The target is a bacterial AAA ATPase.

Target sequence: MLRTLVETELAARDASNVVNRLKAAAFPVPKTLESFDVATSSIQPKVFDYLSSLEWIRAQRNLAIIGPAGTGKSHTLIGLGTAAIHAGLKVRYFAAADLVETLYRGMADNTVGKIIESLLRVDLIILDELGFAPLDDTGTQLLFRLVAGAYERRSLAIGSHWPFEQWGRFLPEQTTAVSILDRLLHHATVVITDGQSYRMKDAQHRKENATTT

Starting nanobody, numbered sequentially rather than by an antibody scheme: QVQLVESGGGLVQAGGSLRLSCAASGRTFRILLMGWFRQAPGKEREFVAAIFLILGSTYYADSVKGRFTISRDNAKNTVYLQMNSLKPEDTAVYYCAASNYFMDGRSPDEYNYWGQGTQVTVSS

Structure prediction before any mutation:
Amino acid sequence: MLRTLVETELAARDASNVVNRLKAAAFPVPKTLESFDVATSSIQPKVFDYLSSLEWIRAQRNLAIIGPAGTGKSHTLIGLGTAAIHAGLKVRYFAAADLVETLYRGMADNTVGKIIESLLRVDLIILDELGFAPLDDTGTQLLFRLVAGAYERRSLAIGSHWPFEQWGRFLPEQTTAVSILDRLLHHATVVITDGQSYRMKDAQHRKENATTT
Amino acid sequence: QVQLVESGGGLVQAGGSLRLSCAASGRTFRILLMGWFRQAPGKEREFVAAIFLILGSTYYADSVKGRFTISRDNAKNTVYLQMNSLKPEDTAVYYCAASNYFMDGRSPDEYNYWGQGTQVTVSS
Repeated sequence: MLRTLVETELAARDASNVVNRLKAAAFPVPKTLESFDVATSSIQPKVFDYLSSLEWIRAQRNLAIIGPAGTGKSHTLIGLGTAAIHAGLKVRYFAAADLVETLYRGMADNTVGKIIESLLRVDLIILDELGFAPLDDTGTQLLFRLVAGAYERRSLAIGSHWPFEQWGRFLPEQTTAVSILDRLLHHATVVITDGQSYRMKDAQHRKENATTT
Repeated sequence: QVQLVESGGGLVQAGGSLRLSCAASGRTFRILLMGWFRQAPGKEREFVAAIFLILGSTYYADSVKGRFTISRDNAKNTVYLQMNSLKPEDTAVYYCAASNYFMDGRSPDEYNYWGQGTQVTVSS
């Protein structure tokens, strides 16, 4: 009886910790790896299985998912973050523009360093939609401080629709952009998603459904 | 979708040098990783060298470090393997390989596309 009461209390605390970590992660929508259709995605099953193991997070490696909008990048990132939380890891999710804006505000009250150190206390930081809005030189430097601070300490996972050779379009200071890429990718898994396959399949389903009209 | 064509193999005496080339064609913009593997008769295919095309980072098997150099020519979509100080144990069929993702580059299972192979024979 005493052992069972202790086990029940520990399970209740674990469940509360998961709920709190999911809330703190600030995911924009709920997504799981189980709801992701790997068979119809352009992500190879071997890569998906490796990422799902979460060993890359425990090894402080990064992830970059690059491809057109609507190719499953955000679903994969949120699903991995959710799985990491259920495995006992701490996660924070940002649209990259929102994080950079938060760091900008920290300049006004001299708290950028505190904000970055707070972020680096989690196991995984997800920066989704990197390059949706261009950064100025200051924003690029703030992003570099985060990427450099995380280097070999914490895992970053990023999603972007820009191929790496086009990152100069949203990172205007070229030397800093190269430094960001070097630090981000040195210990990373890199995945290219194929938006044409997903969008073409969806268009084909609509054609098939509409053939009798 | 990607075709890989090796060249530069042949017969060479121990201590000599060869340069292998691998020309990639087709949808090469998706390729992140290119590498070389080799297979001797009766042995499993083994890793030789790889290059991560985004950063230009290179990786080598311990048995070839200091003797072999992998490099690229982006203008020609070509990867090279410069093999110096060749030994009889380097005798094998050498395969070029490429991948549309990057993890560590050392496992054959990571690579999506393979060339037909080129024979390298090192005589004593």

All structures and outcomes here are computed, and none has been checked by experiment.

## Variant 1

What do I54F, L55V and S107A do? In the binder's CDR2, Ile54 rests against target Phe164 and Leu185, and Leu55 against Leu185; Ser107 in CDR3 has no lasting contact.

Result: Predicted binding is far weaker, so the parent stays. Phe54 trades target Leu185 for Glu165, Val55 only grazes Leu185, and Ala107 is unengaged. Poorer coverage of that hydrophobic leucine may be the cost.

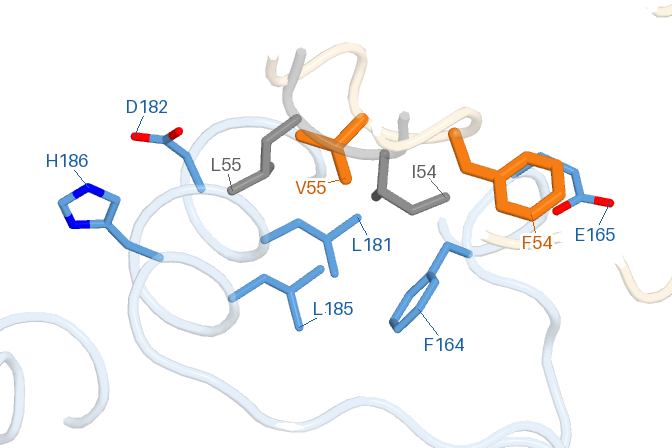
I54F and L55V near target Phe164, Glu165 and Leu185, with old side chains gray, new ones orange and target residues blue. In every panel, a dashed line is a polar contact in that particular model; a bond that most other predictions lack is treated as absent in the text.

## Variant 2

How do L32V and I54V fare? Binder Leu32 in CDR1 lies on target Val190 and Ile192, and Ile54 on target Phe164 and Leu185.

Result: The variant is predicted to bind more tightly and becomes the parent. Val32 keeps only Ile192, while Val54 keeps both partners. Binder Asn100 gains a backbone-to-backbone hydrogen bond with target Ile192, and Tyr101 reaches target Val191. Smaller side chains may let CDR3 settle against this strand.

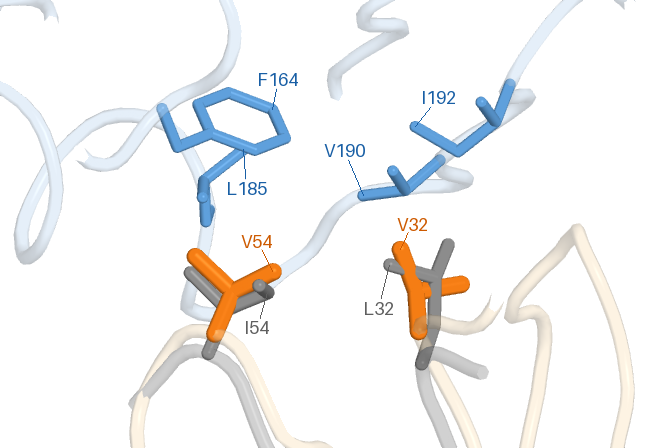
I54V and L32V beside target Phe164, Leu185, Val190 and Ile192.

## Variant 3

What follows from Y101K and S107Q in CDR3? Binder Tyr101 hydrogen-bonds to target Gln44 and lies against Gln44, Val47 and Val191; Ser107 brushes target Lys46.

Result: The model predicts much weaker binding. Neither new residue holds a contact, the nanobody shifts, and its Arg30 leaves target Asp194. A charged lysine probably suits the two valines poorly.

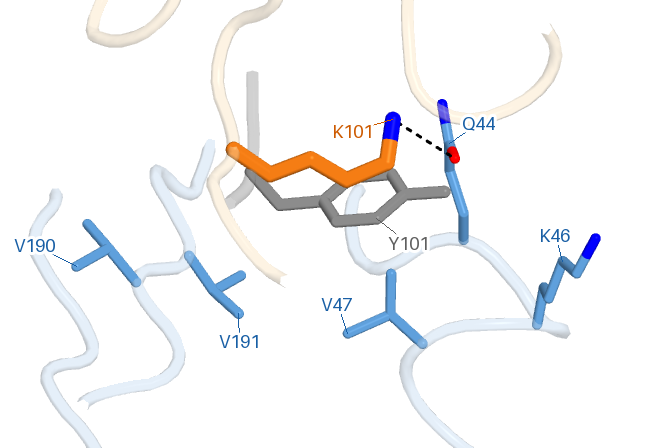
Y101K near target Gln44, Val47 and Val191.

## Variant 4

What about V54Q, L55G and F102W? Binder Val54 and Leu55 cover target Phe164, Asp182 and Leu185 between them, and Phe102 pairs backbones with target Val190.

Result: This variant is predicted to bind far more weakly, with no reliable placement on the target. Stripping hydrophobic surface from CDR2 could be responsible, as could the bulkier tryptophan.

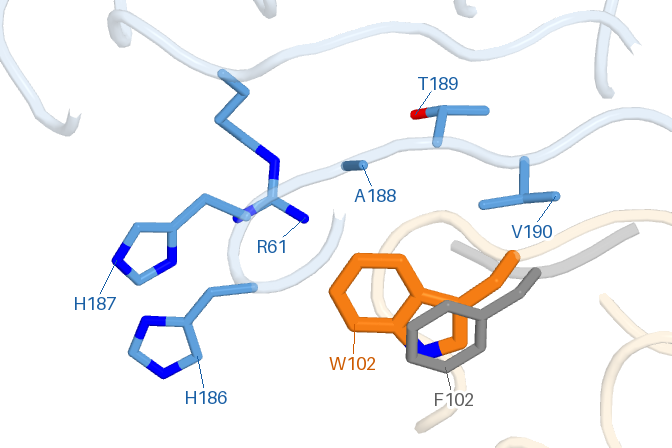
F102W near target Ala188, Thr189 and Val190.

## Variant 5

How does the parent respond to V54I, Y101F and N112H? Binder Val54 touches target Phe164 and Leu185. Tyr101 contacts target Val47 and Val191 and hydrogen-bonds to Gln44, which binder Asn112 skims.

Result: Binding is predicted to be weaker, and the parent is kept. Ile54 and Phe101 retain the packing, but without a hydroxyl Phe101 loses the hydrogen bond. His112 forms its own to Gln44, apparently without compensating.

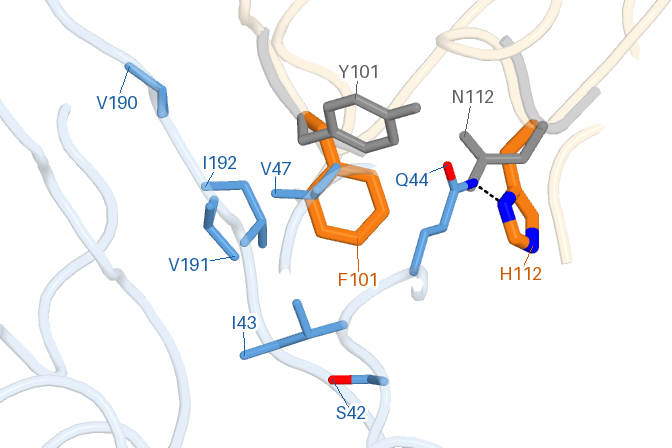
Y101F and N112H around target Gln44, Val47 and Val191.

## Variant 6

What happens with Y101K and S107F? Binder Tyr101 spans target Gln44, Val47 and Val191, while Ser107 scarcely reaches target Lys46.

Result: Much weaker binding is predicted, and the model cannot dock the variant with confidence. Lys101 is the likelier culprit, being shared with variant 3, though it is never tested alone.

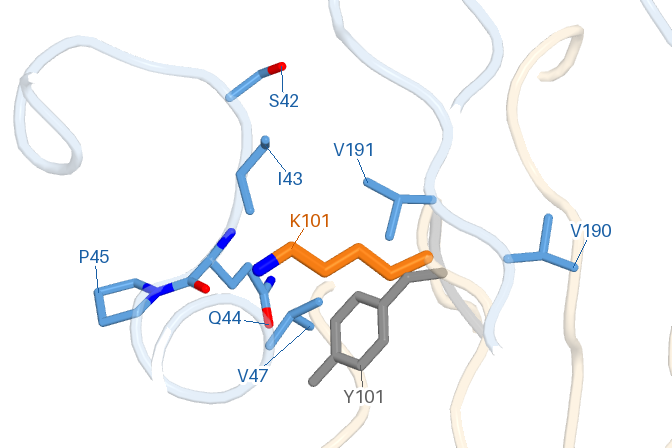
Y101K laid onto the parent's pose, near target Gln44, Val47 and Val191.

## Variant 7

Where do N100T and Y101N lead? Binder Asn100 pairs backbones with target Ile192, and Tyr101 hydrogen-bonds to target Gln44 while covering Val47 and Val191.

Result: Predicted to bind more tightly, this variant is the new parent. Thr100 preserves the pairing, and Asn101 bonds to the Gln44 backbone while still touching Val47. Binder Val32, Met103 and Tyr111 gain contacts with target Val190, Lys46 and Gln44, respectively. Threonine's preference for extended backbones may help, as may asparagine's new bond.

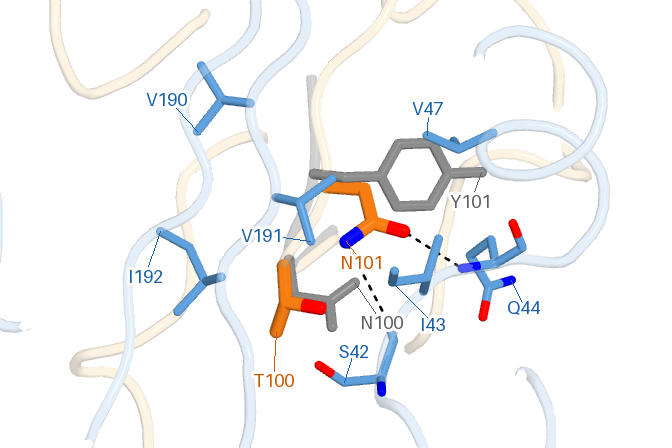
Y101N and N100T beside target Gln44, Val47 and Ile192.

## Variant 8

What is the effect of F52L, N101S and S107G? Binder Phe52 in CDR2 bridges target Leu185 and Val190, Asn101 bonds to the backbone of target Gln44, and Ser107 grazes target Lys46.

Result: The prediction is far weaker binding. Ser101 still bonds to Gln44 and Gly107 remains marginal, but Leu52 loses both partners and binder Tyr111 releases Gln44. Leucine may be too small to bridge helix and strand.

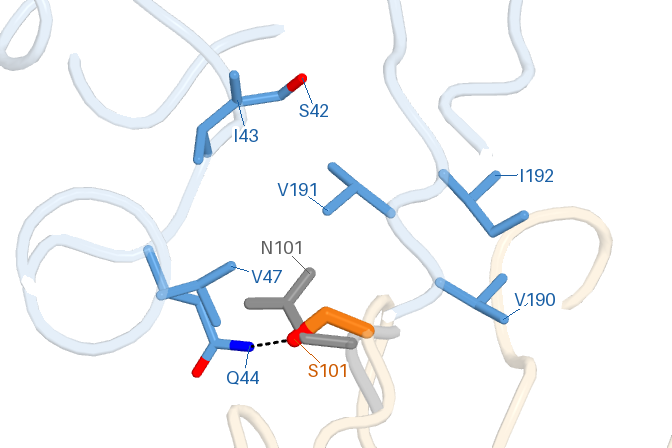
N101S near target Gln44, Val47 and Val191.

## Variant 9

What do F52L, T100G and N101Y bring? Binder Phe52 sits on target Leu185 and Val190, Thr100 pairs with target Ile192, and Asn101 meets target Gln44 and Val47.

Result: The variant is expected to bind much more weakly and has no dependable pose. Earlier parents accommodate Tyr101, so suspicion falls on the missing ring at 52 or on glycine loosening the paired backbone.

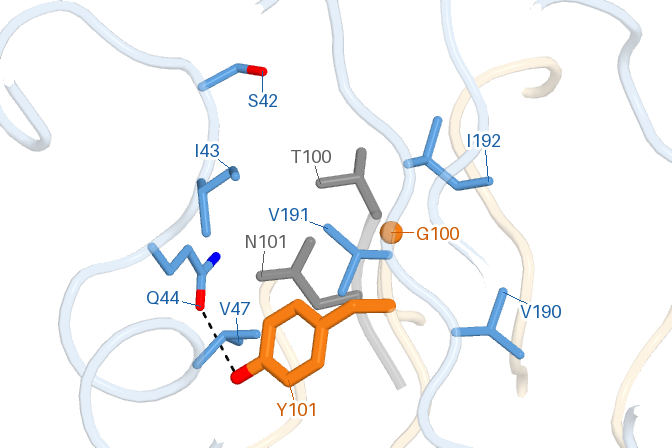
N101Y and T100G near target Gln44, Val47 and Ile192.

## Variant 10

How do R30M, S99N and N101H compare with the parent? Binder Arg30 in CDR1 lies on target Ile192 and forms a salt bridge with Asp194. Ser99 in CDR3 has no stable partner, and Asn101 contacts target Val47 and the Gln44 backbone.

Result: Tighter binding is predicted, and all three mutations carry forward. Met30 packs against Ile192 and Asp194 without the salt bridge. His101 keeps the backbone bond and adds packing on Gln44 and Val191. Asn99 and Thr100 now also hydrogen-bond to Gln44, a network that plausibly outweighs the contacts binder Tyr111 and Asn112 lose there.

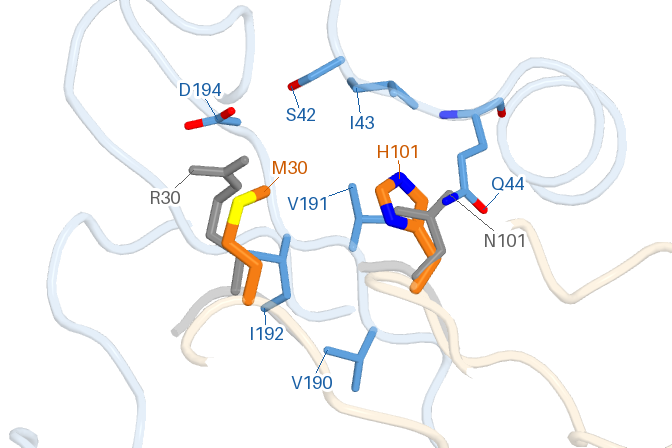
N101H and R30M beside target Gln44, Val191, Ile192 and Asp194.

## Variant 11

What comes of L55D and T100I? Binder Leu55 leans on target Asp182 and Leu185, and Thr100 hydrogen-bonds to target Gln44 and the Ile192 backbone.

Result: Binding is predicted to be far weaker. Asp55 disengages, perhaps repelled by Asp182, and binder Phe52 leaves Leu185. Ile100, which has no hydroxyl, makes neither bond. New bonds from binder His101 to the target backbone at Ser42 and Ile192 seem insufficient.

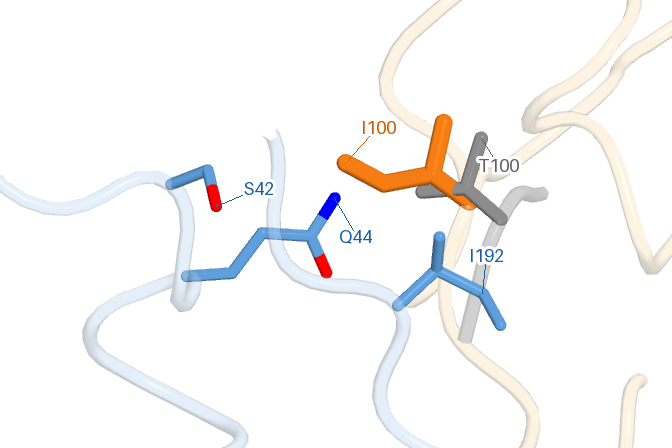
T100I near target Ser42, Gln44 and Ile192.

## Variant 12

What changes with V54F and N99T? Binder Val54 contacts target Phe164 and Leu185, and Asn99 hydrogen-bonds to target Gln44.

Result: The variant is predicted to bind much more weakly. Phe54 adds target Leu181 to its partners, but Thr99 hardly reaches Gln44, and binder Thr100 and His101 lose their bonds there too. The ring may push the nanobody out of position, or threonine may be too short.

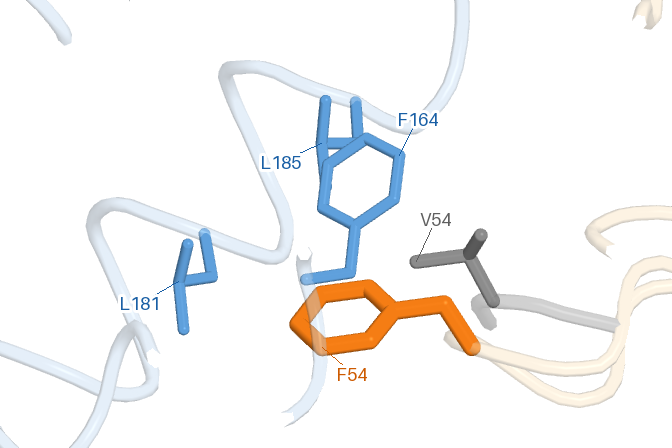
V54F among target Phe164, Leu181 and Leu185.

## Variant 13

How do M30L and H101F turn out? Binder Met30 covers target Ile192 and Asp194; His101 lies on target Gln44, Val47 and Val191 and bonds to the Gln44 backbone.

Result: Far weaker binding is the computed outcome. Leu30 misses Ile192. Phe101 packs as histidine does but lacks the bond, and binder Asn99 loses its own, although Asn112 gains one to Gln44. The polar atoms of histidine probably matter.

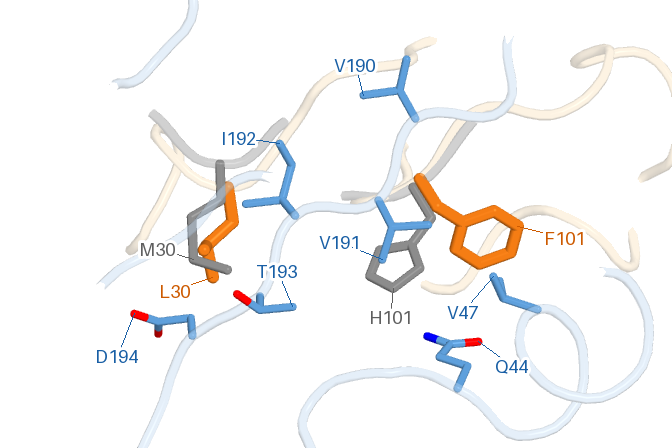
H101F and M30L near target Gln44, Val191, Ile192 and Asp194.

## Variant 14

What do H101F, F102N and E110D do to CDR3? Binder His101 bonds to target Gln44 and touches Val47 and Val191. Phe102 pairs with and packs against target Val190, and Glu110 brushes target Gln44 and Lys46.

Result: Predicted binding becomes much weaker. Asn102 keeps both Val190 contacts, and Asp110 gains a salt bridge with Lys46. Phe101, however, loses Val191 and the Gln44 bond, which may explain the drop, as may reduced hydrophobic surface at 102.

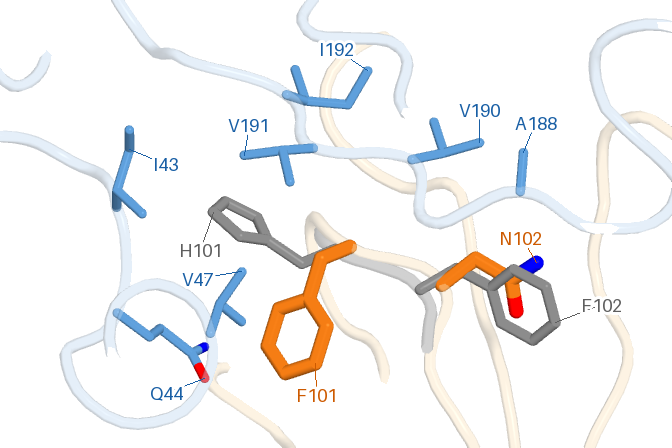
H101F and F102N beside target Gln44, Val47 and Val190.

## Variant 15

What happens under R27Y, N99R and N112T? Binder Arg27 in CDR1 forms a salt bridge with target Asp194. Asn99 hydrogen-bonds to target Gln44, which Asn112 only skims.

Result: The model expects far weaker binding. Tyr27 gives up the salt bridge and just grazes target Gln196. Thr112 bonds to Gln44, but Arg99 and binder His101 both lose hold of it. Either loss could contribute.

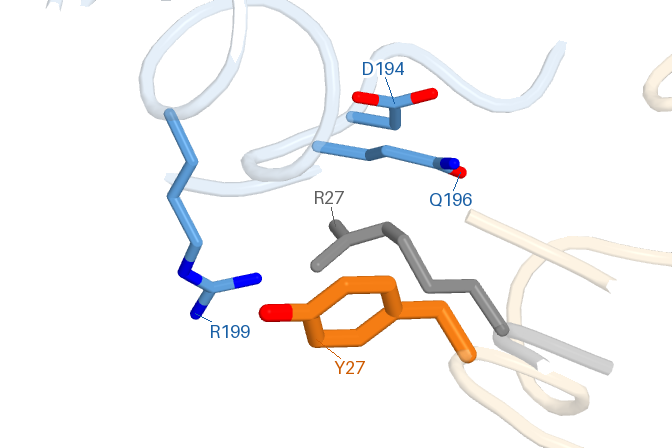
R27Y near target Asp194, Gln196 and Arg199.

## Variant 16

What about F52Y, T100D and M103G? Binder Phe52 covers target Leu185 and Val190, Thr100 bonds to target Gln44 and Ile192, and Met103 in CDR3 lies on target Val47 and Tyr50.

Result: The variant is predicted to bind far more weakly, with no trustworthy pose, so the parent stands. Glycine removes a hydrophobic side chain and the other mutations add polarity near nonpolar residues; any could be responsible.

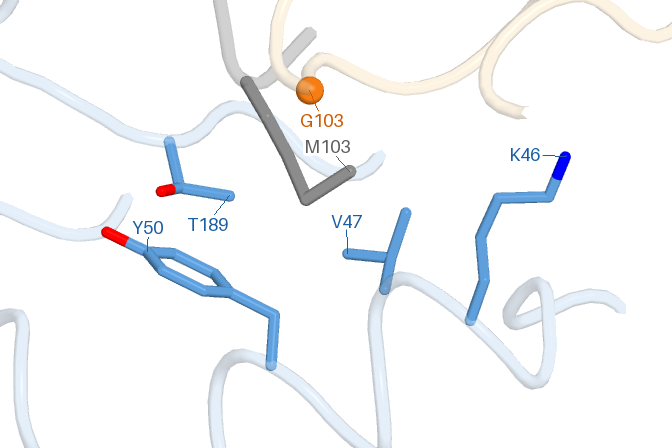
M103G laid onto the parent's pose, near target Lys46, Val47 and Tyr50.

## The best design and what the target favors

Variant 10 is the best overall, with a confidently modelled interface and far tighter predicted binding than the start. It carries R30M, L32V, I54V, S99N, N100T and Y101H.

Final sequence: QVQLVESGGGLVQAGGSLRLSCAASGRTFMIVLMGWFRQAPGKEREFVAAIFLVLGSTYYADSVKGRFTISRDNAKNTVYLQMNSLKPEDTAVYYCAANTHFMDGRSPDEYNYWGQGTQVTVSS

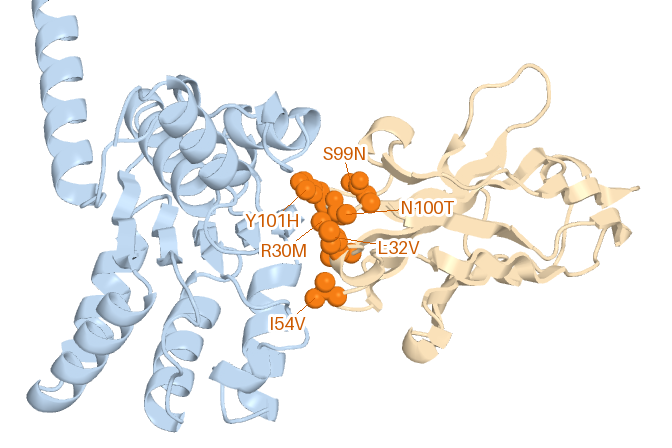
The final complex, with the target pale blue, the binder pale orange and side chains that differ from the start as orange spheres.

Every variant combines mutations, so individual preferences are inferences. The predictions favor a CDR3 that pairs backbones with target Val190 and Ile192 through binder positions 102 and 100. They also favor neutral polar side chains around target Gln44: Asn99, Thr100 and, at 101, histidine or asparagine bonding to its backbone.

Hydrophobic contacts surround these bonds. Binder Phe52, a compact Val54 and Leu55 cover target Leu185 and its neighbors; Met30, Val32 and Phe102 lie along the strand; and Met103 rests on target Val47 and Tyr50. Binder Arg27 supplies a positive charge for target Asp194.

The predictions argue against lysine or phenylalanine at binder position 101, bulk at 54, and replacing Phe52, Leu55 or Thr100 with the residues tried. Extra bonds from positions 110 or 112 do not appear to repay losses at the center of the interface.